Shaping a Helical Minibinder Against a PhoU Domain

The target, from a PhoU domain-containing protein of unclassified Acidobacteriota, is: MLKQLLSLLKEGSLMDQAYNETVEMINVLGNMFDMSVDYLHSGKVPAKEEDTYTLDKRVNLLEQKLRRHIYTHLVLNKQQDLYMSLILVQIGVDLERVGDYIKNIYDLRRIIGDLSFNGAIEELTEMEDKIRKMVPRVKAALEKQDSVAATQIQKDYFPLAKLCDQRVEEILTGSSESESCKNAAMLALYYRYLKRVVAHLINVASAISNPYDRIGFHPDDII

The starting design, a 65-residue minibinder, is: EDDEDEDDREFAEFMLENWRERLETFAELVEFLSENSDDPDDFEWAYEFVERFQENIDAFEEELD

The site is a mostly helical surface of the target. Tyr71, Leu74, Leu82 and Leu86 form a hydrophobic patch at one end, and Phe158, Ala199 and Ile202 form another at the opposite end. Between them lie the polar Gln90, Asp94, Arg196 and Asn203, with a loop carrying Tyr212, Ile215 and Phe217 alongside. The binder's first helix spans the site, while its second meets the loop and the Leu82 region.

Every structure and every verdict on binding here is computed, with no experiment behind it. Each variant introduces several mutations together into the template, the best design so far, and is compared with it.

The first variant, E10Y/R22S/D42M, is superior to the starting design by the score and becomes the template. Binder Tyr10 gives up a salt bridge to target Lys162 but packs against it and Phe158, and hydrogen bonds to Asp165. Mid-site, the small Ser22 trades arginine's hydrogen bonds with target Asn203 and Ser206 for bonds to Gln90 and Tyr212. Binder Met42 rests against target Lys78, which the aspartate held by charge. Elsewhere, binder Glu17 gains a salt bridge to target Arg196. The credit cannot be divided among the mutations.

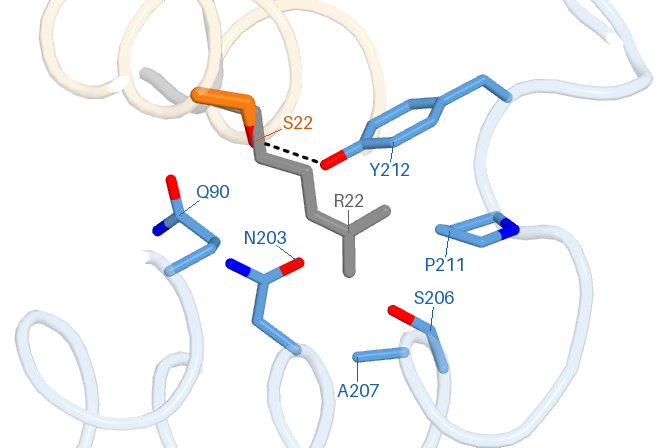
R22S near target Gln90, Asn203 and Tyr212, with the old side chain gray, the new one orange and target residues blue. These views use one predicted model apiece and draw its polar contacts as dashes; the text counts only contacts that most of the models share.

E28K/F32V/M42W comes out level with the template, which stays. Binder position 28 only grazes target Arg67 as glutamate and has no lasting contact as lysine. Val32 still meets target Tyr71, as the phenylalanine did, and Trp42 lies against target Gln79 instead of Lys78. These positions appear to have some latitude.

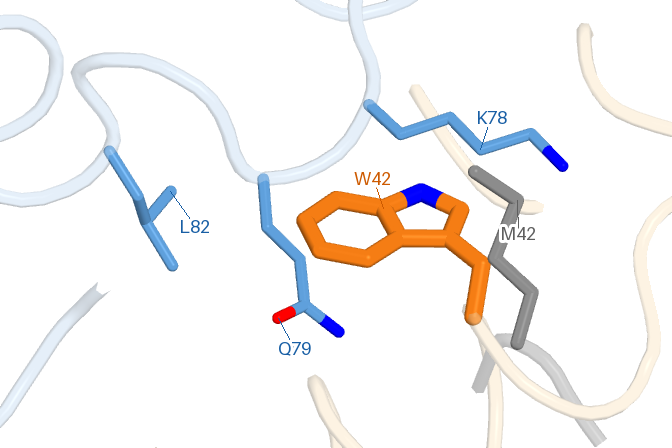
M42W beside target Lys78, Gln79 and Leu82.

Y10D/R52I/D65A is inferior by the score and is set aside. No reliable pose is predicted, so we can only note what is removed: binder Tyr10's packing around target Phe158, and Arg52's hydrogen bond to the backbone of target Asp221. Binder Asp65 has no stable contact to lose. An aspartate at position 10 might also be repelled by target Asp165.

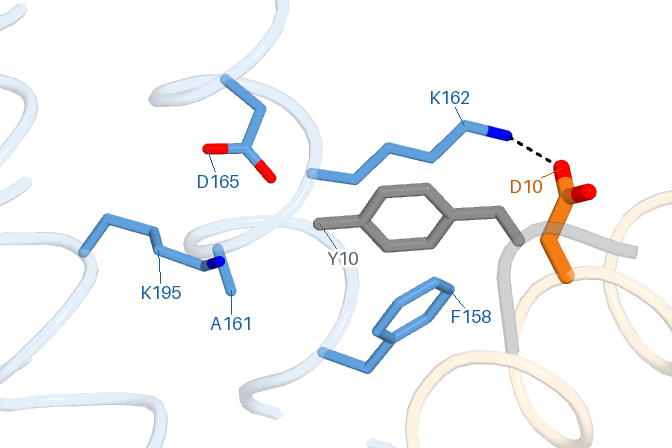
Y10D with target Phe158, Lys162 and Asp165.

With E17M/F53I/N56D the design is far inferior, and again the model cannot place it with confidence. In the template, binder Glu17 pairs with target Arg196, Phe53 lies against target Tyr212 and Ile215, and Asn56 hydrogen bonds to the Ile215 backbone. Removing a charge pair while disturbing the hold on the loop plausibly costs too much.

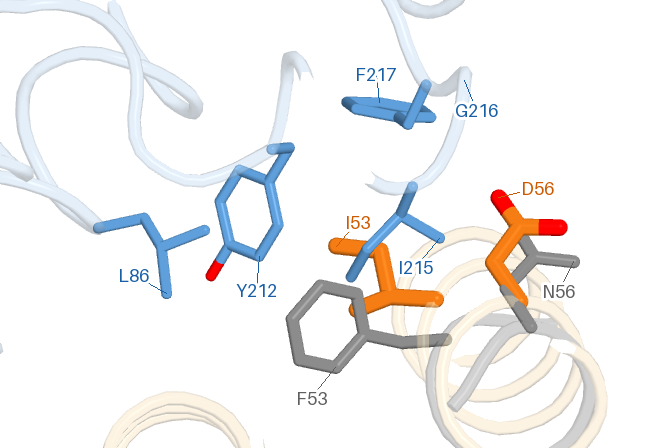
F53I and N56D near target Tyr212, Ile215 and Phe217.

The score rates E21W/F26W/L29A superior, making it the new template. Binder Glu21 forms a salt bridge with target Arg196 but also sits near the like-charged Asp94; tryptophan removes both interactions and only brushes Arg97. Binder Trp26 keeps the packing on target Leu86 and Tyr212, adds Gln90, and hydrogen bonds to the Leu86 backbone, which phenylalanine cannot do. Ala29 retains only target Tyr71, losing Leu74 and Leu86. Shrinking this side chain may leave room for the larger ring a turn away.

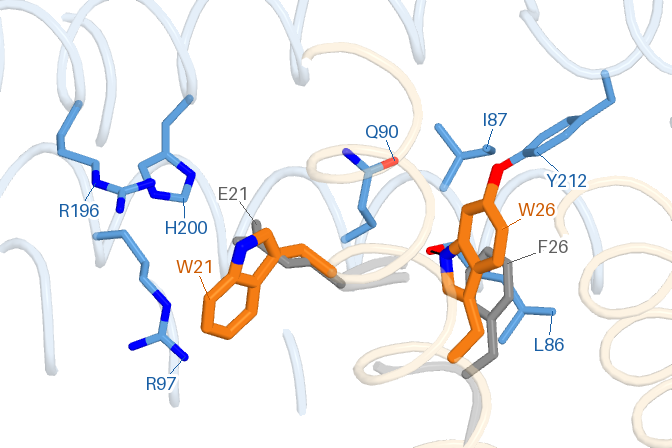
F26W and E21W among target Leu86, Gln90, Arg97 and Arg196.

S22Y/L33V/W45G proves inferior and is dropped. Binder Tyr22 replaces serine's hydrogen bond to target Asn203 with one to Asp94 and packs more widely, while Val33 adds target Val75 to its neighbours. Gly45, however, loses tryptophan's contact with target Leu82, and glycine tends to destabilize helices. Binder Phe14 also slips off target Ala161 and Lys195, so the bulky tyrosine may be disturbing the fit further along.

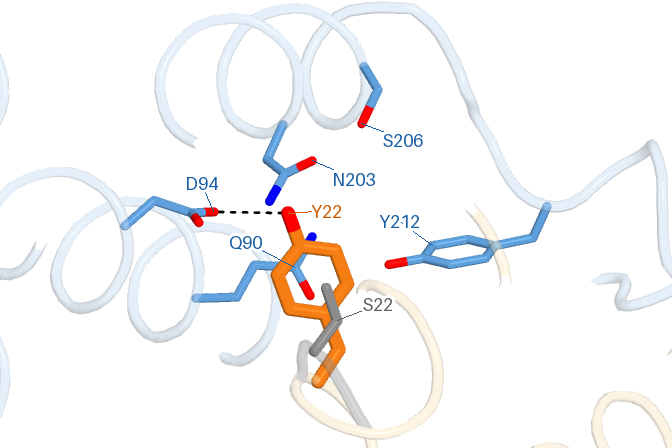
S22Y with target Gln90, Asp94, Asn203 and Tyr212.

N18Q/L33V/R52I is also inferior by the score, so the template holds. Binder Gln18 meets target Asn203 just as asparagine did, and Val33 again touches target Tyr71, Leu74 and Val75. Ile52 loses arginine's contact with target Phe217, and binder Phe53 leaves target Tyr212. Both L33V and R52I have now appeared in two inferior variants. Each brings a beta-branched residue into a helix, a possible cost that contacts would not show.

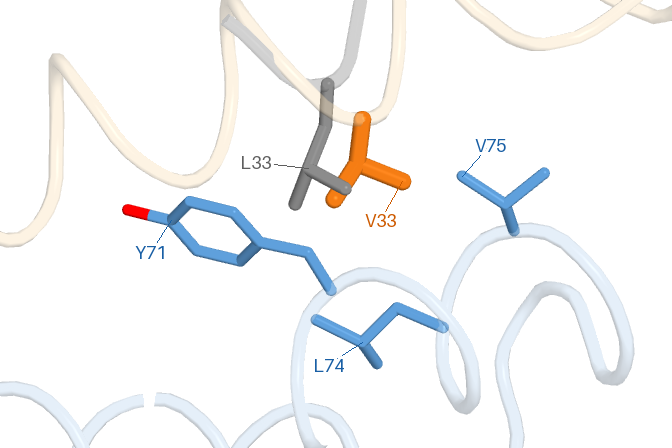
L33V against target Tyr71, Leu74 and Val75.

Y10R/T25I/F43L is superior and takes over as the template. Binder Ile25 keeps threonine's contacts with target Val89 and Val93 and adds Gln90; a fully nonpolar side chain is a natural match for those valines. Binder Trp21 also gains a hydrogen bond to target Asp94. Leu43 has no steady partner, where phenylalanine had only a marginal one. Arg10 merely skims target Phe158, Lys162 and Gln166, so tyrosine's closer interactions there are evidently dispensable.

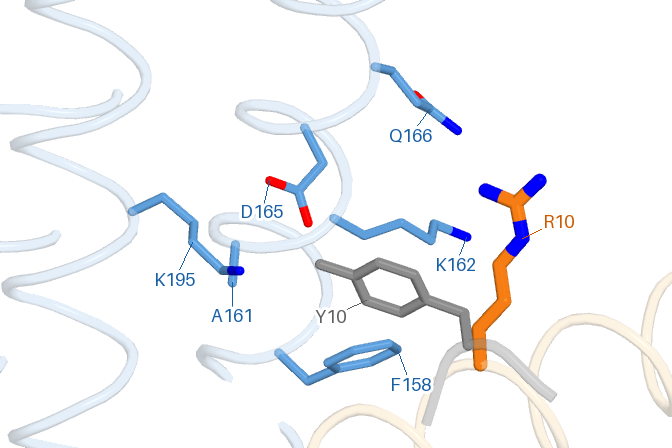
Y10R near target Phe158, Lys162, Asp165 and Gln166.

A29L/R52Y/F53M falls far below the template and is discarded. Restoring binder Leu29 recovers contact with target Leu74 and Leu86, a reminder that more contact need not mean a better design. Tyr52, like the arginine, hardly reaches target Ile215. Met53 keeps Ile215 but loses Phe217, and the salt bridge from binder Glu17 to target Arg196 disappears. Crowding at position 29 and the missing ring at 53 are both possible causes.

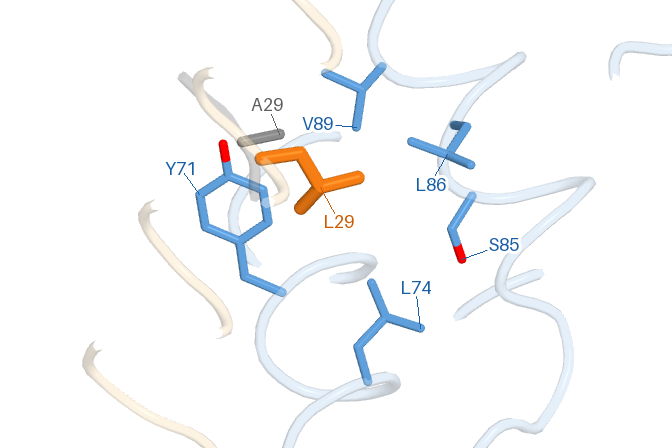
A29L with target Tyr71, Leu74 and Leu86.

By the score, N18Q/W45Q/F60M is superior, and it is carried forward. Binder Gln18 stays against target Asn203 but lacks asparagine's hydrogen bond to the Ala199 backbone. Gln45 makes only glancing contact near target Leu82, much like the tryptophan, and position 60 has no steady target contact before or after. These contacts do not account for the gain. N18Q has also appeared in an inferior variant, which shows how little one combined result says about one mutation.

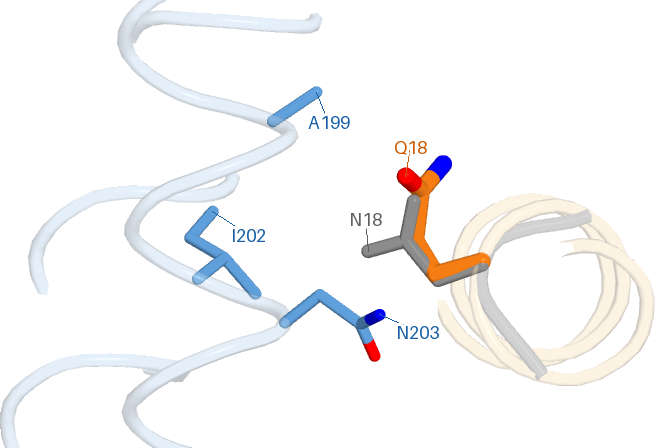
N18Q beside target Ala199, Ile202 and Asn203.

F32W/M42F/F53W makes no appreciable difference, and the template is retained. Binder Trp32 reaches target Val75 as well as Tyr71, and Phe42 adds target Lys78 to methionine's Leu74, Gln79 and Leu82. Trp53 moves along the target's loop from Ile215 to Pro211 and Phe217. Larger aromatics are accommodated here without any net benefit.

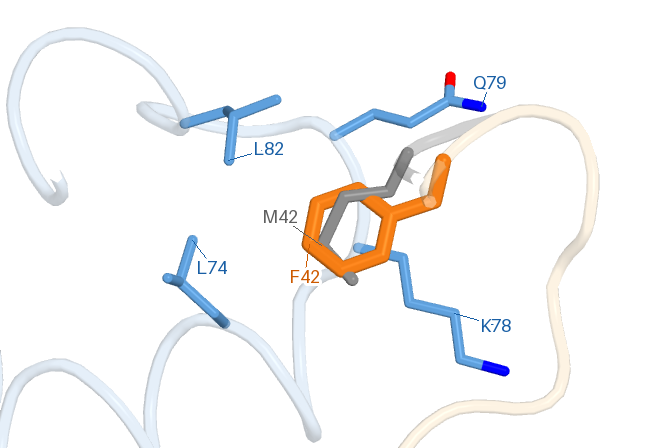
M42F among target Leu74, Lys78, Gln79 and Leu82.

The variant F14Y/F32I/F53V scores as inferior and is not kept. Binder Phe14 sits among target Phe158, Ala161, Ala199 and Ile202, whereas tyrosine loses both alanines, perhaps because its hydroxyl fits poorly in that nonpolar hollow. Ile32 and Val53 still touch target Tyr71 and Ile215 respectively, although each offers less surface than the ring it replaces.

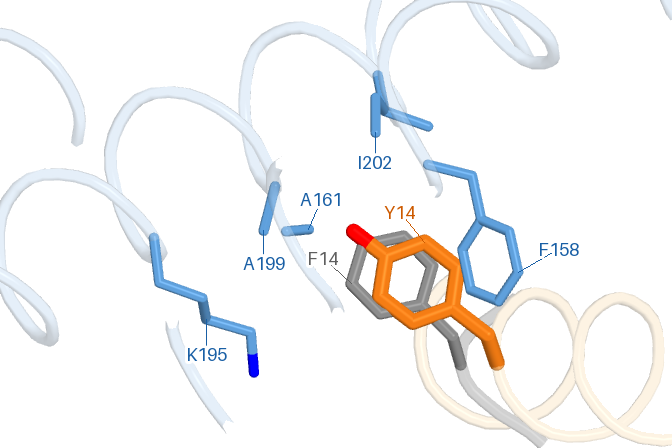
F14Y with target Phe158, Ala161, Ala199 and Ile202.

For A46E/R52K/E63V the score is far inferior, leaving the template in place. The binder shifts on the target. Its Glu46 presses against target Leu82, which alanine barely reached, and its Met42 loses Leu74 and Leu82. Lys52 lies on target Ile215 and Phe217 rather than Tyr212, while position 63 remains without a steady contact. A likely problem is the larger, charged side chain pushed against a hydrophobic patch.

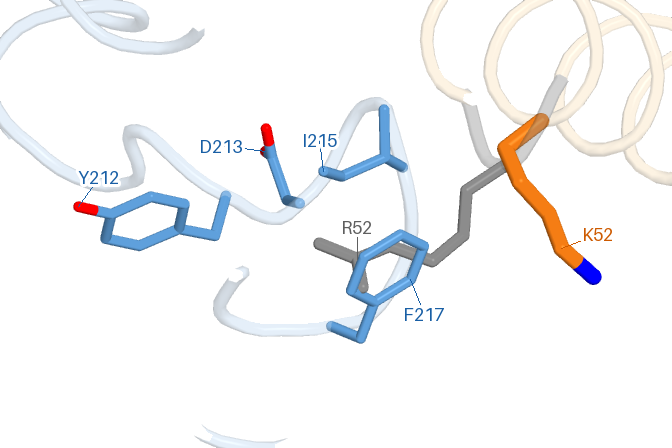
R52K near target Tyr212, Ile215 and Phe217.

W19D/W26K/M42W is rejected as far inferior by the score. Binder Asp19 gains a salt bridge to target Arg214, where tryptophan had only faint contact with Asn203 and Ser206. Lys26 hydrogen bonds to target Gln90 but gives up the ring's packing on it and Leu86. Trp42 keeps target Leu74 and adds Lys78, losing Gln79 and Leu82. Since an earlier variant tolerated Trp42, suspicion falls mainly on the two lost tryptophans, which may also support the binder's own fold.

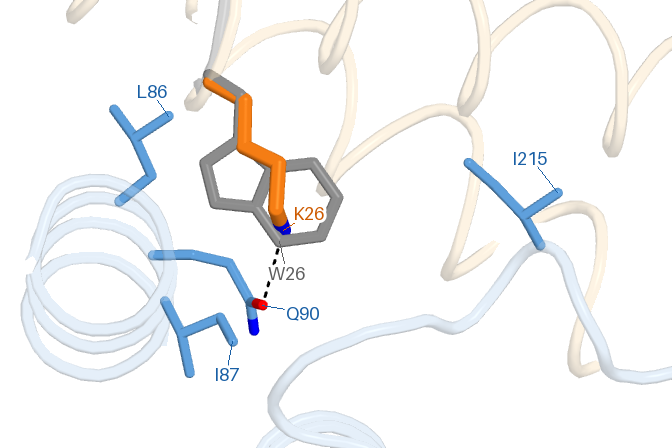
W26K beside target Leu86 and Gln90.

F11E/E17K/F53S ranks as far inferior, and the template stands. No trustworthy pose emerges. The mutations strip binder Phe11 from target Gln154 and Phe158, remove Phe53 from target Ile215, and put a positive charge where binder Glu17 paired with target Arg196. Any of these could be damaging.

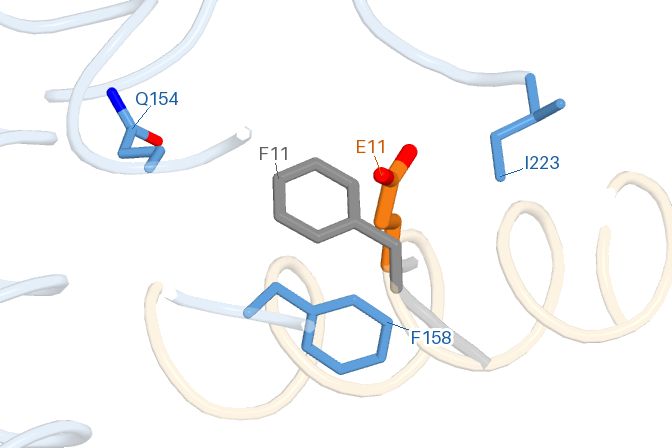
F11E near target Gln154 and Phe158, with the variant overlaid on the template's pose.

The score finds M15F/A29G/F53L inferior, so it goes no further. Binder Phe15 touches target Ile202 as methionine did, with no new partner. Gly29 weakens the contact with target Tyr71, and Leu53 no longer holds target Ile215. With both glycine and leucine now appearing in inferior variants, alanine may be about the right size at position 29.

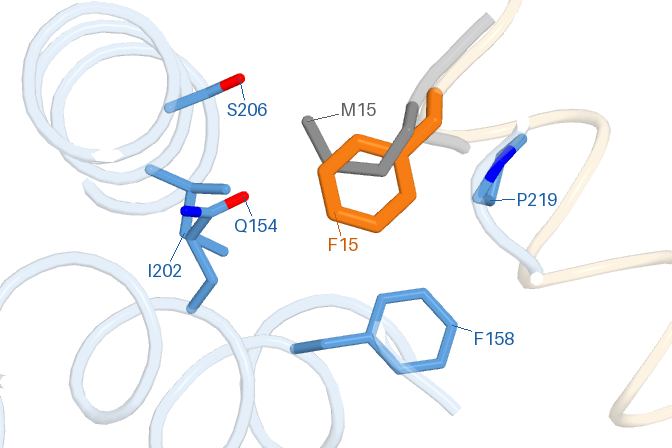
M15F with target Phe158, Ile202 and Ser206.

F11H/Q18S/R52N is inferior to the template, which is unchanged. Binder His11 keeps target Phe158 but loses Gln154. Ser18 swaps packing on target Asn203 for a hydrogen bond, and Asn52 touches target Ile215 instead of Tyr212. All three side chains offer less nonpolar surface, and the new hydrogen bond apparently does not compensate.

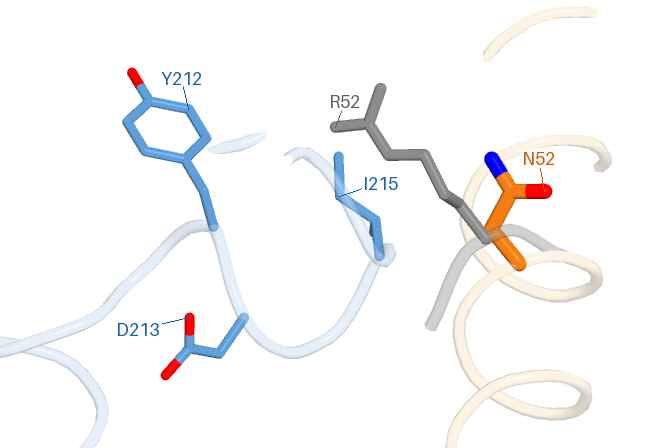
R52N near target Tyr212, Asp213 and Ile215.

E17D/V30A/F32E is inferior by the score and is not adopted. Binder Asp17 keeps the negative charge but loses the salt bridge to target Arg196, presumably because it is too short. Ala30 gives up a slight touch on target Leu86. Glu32 gains a salt bridge to target Arg67 and a hydrogen bond to Tyr71, yet binder Ala29 loses its contact with Tyr71. The new polar interactions seem not to repay the losses.

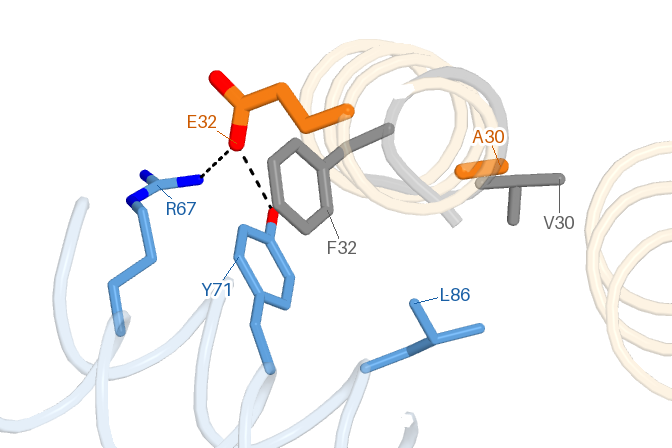
F32E and V30A with target Arg67, Tyr71 and Leu86.

The best design overall is the template established by N18Q/W45Q/F60M. It is far superior to the start by the score, and its interface is predicted with confidence. Its sequence is: EDDEDEDDRRFAEFMLEQWRWSLEIWAEAVEFLSENSDDPDMLEQAYEFVERFQENIDAMEEELD

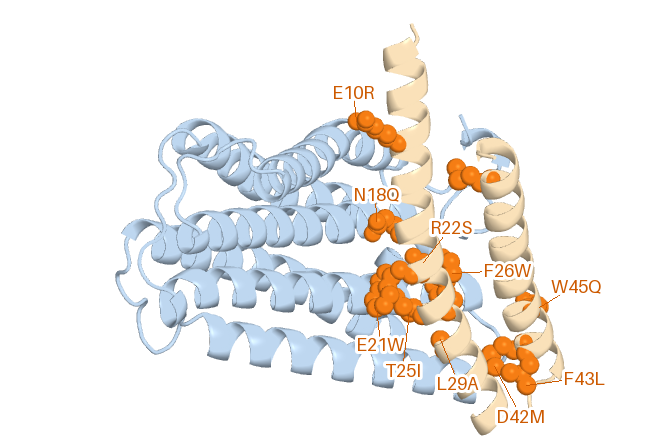
The final complex, with the target pale blue, the binder pale orange and side chains that differ from the start as orange spheres.

What the predictions favor is a first helix with nonpolar contacts along the length of the site, although no mutation was tested alone. At one end, binder Phe11, Phe14 and Met15 cover the target patch around Phe158 and Ile202. In the middle, binder Trp21 lies on target Val93, Arg97 and His200, Ile25 on Val89 and Val93, and Trp26 on Leu86 and Gln90. At the other end, a small Ala29 and Phe32 meet target Tyr71, while Leu33 and a sizeable hydrophobic residue at 42 meet Leu74.

The favored polar contacts depend on fit: a glutamate at binder position 17 long enough to reach target Arg196, a small serine at 22 bonding to Asn203, and Trp21 bonding to Asp94. Against the target's loop, the predictions prefer arginine at binder position 52 and an aromatic at 53. Every variant replacing Arg52 is inferior, as is every one with a nonaromatic residue at 53.

Binder positions 32 and 42 allow some variation in hydrophobic size. The changes to avoid, as far as these predictions go, are glycine in the helices, extra bulk at 22 or 29, a charge pressed against target Leu82, and trading the rings at 11, 14 or 26 for more polar side chains.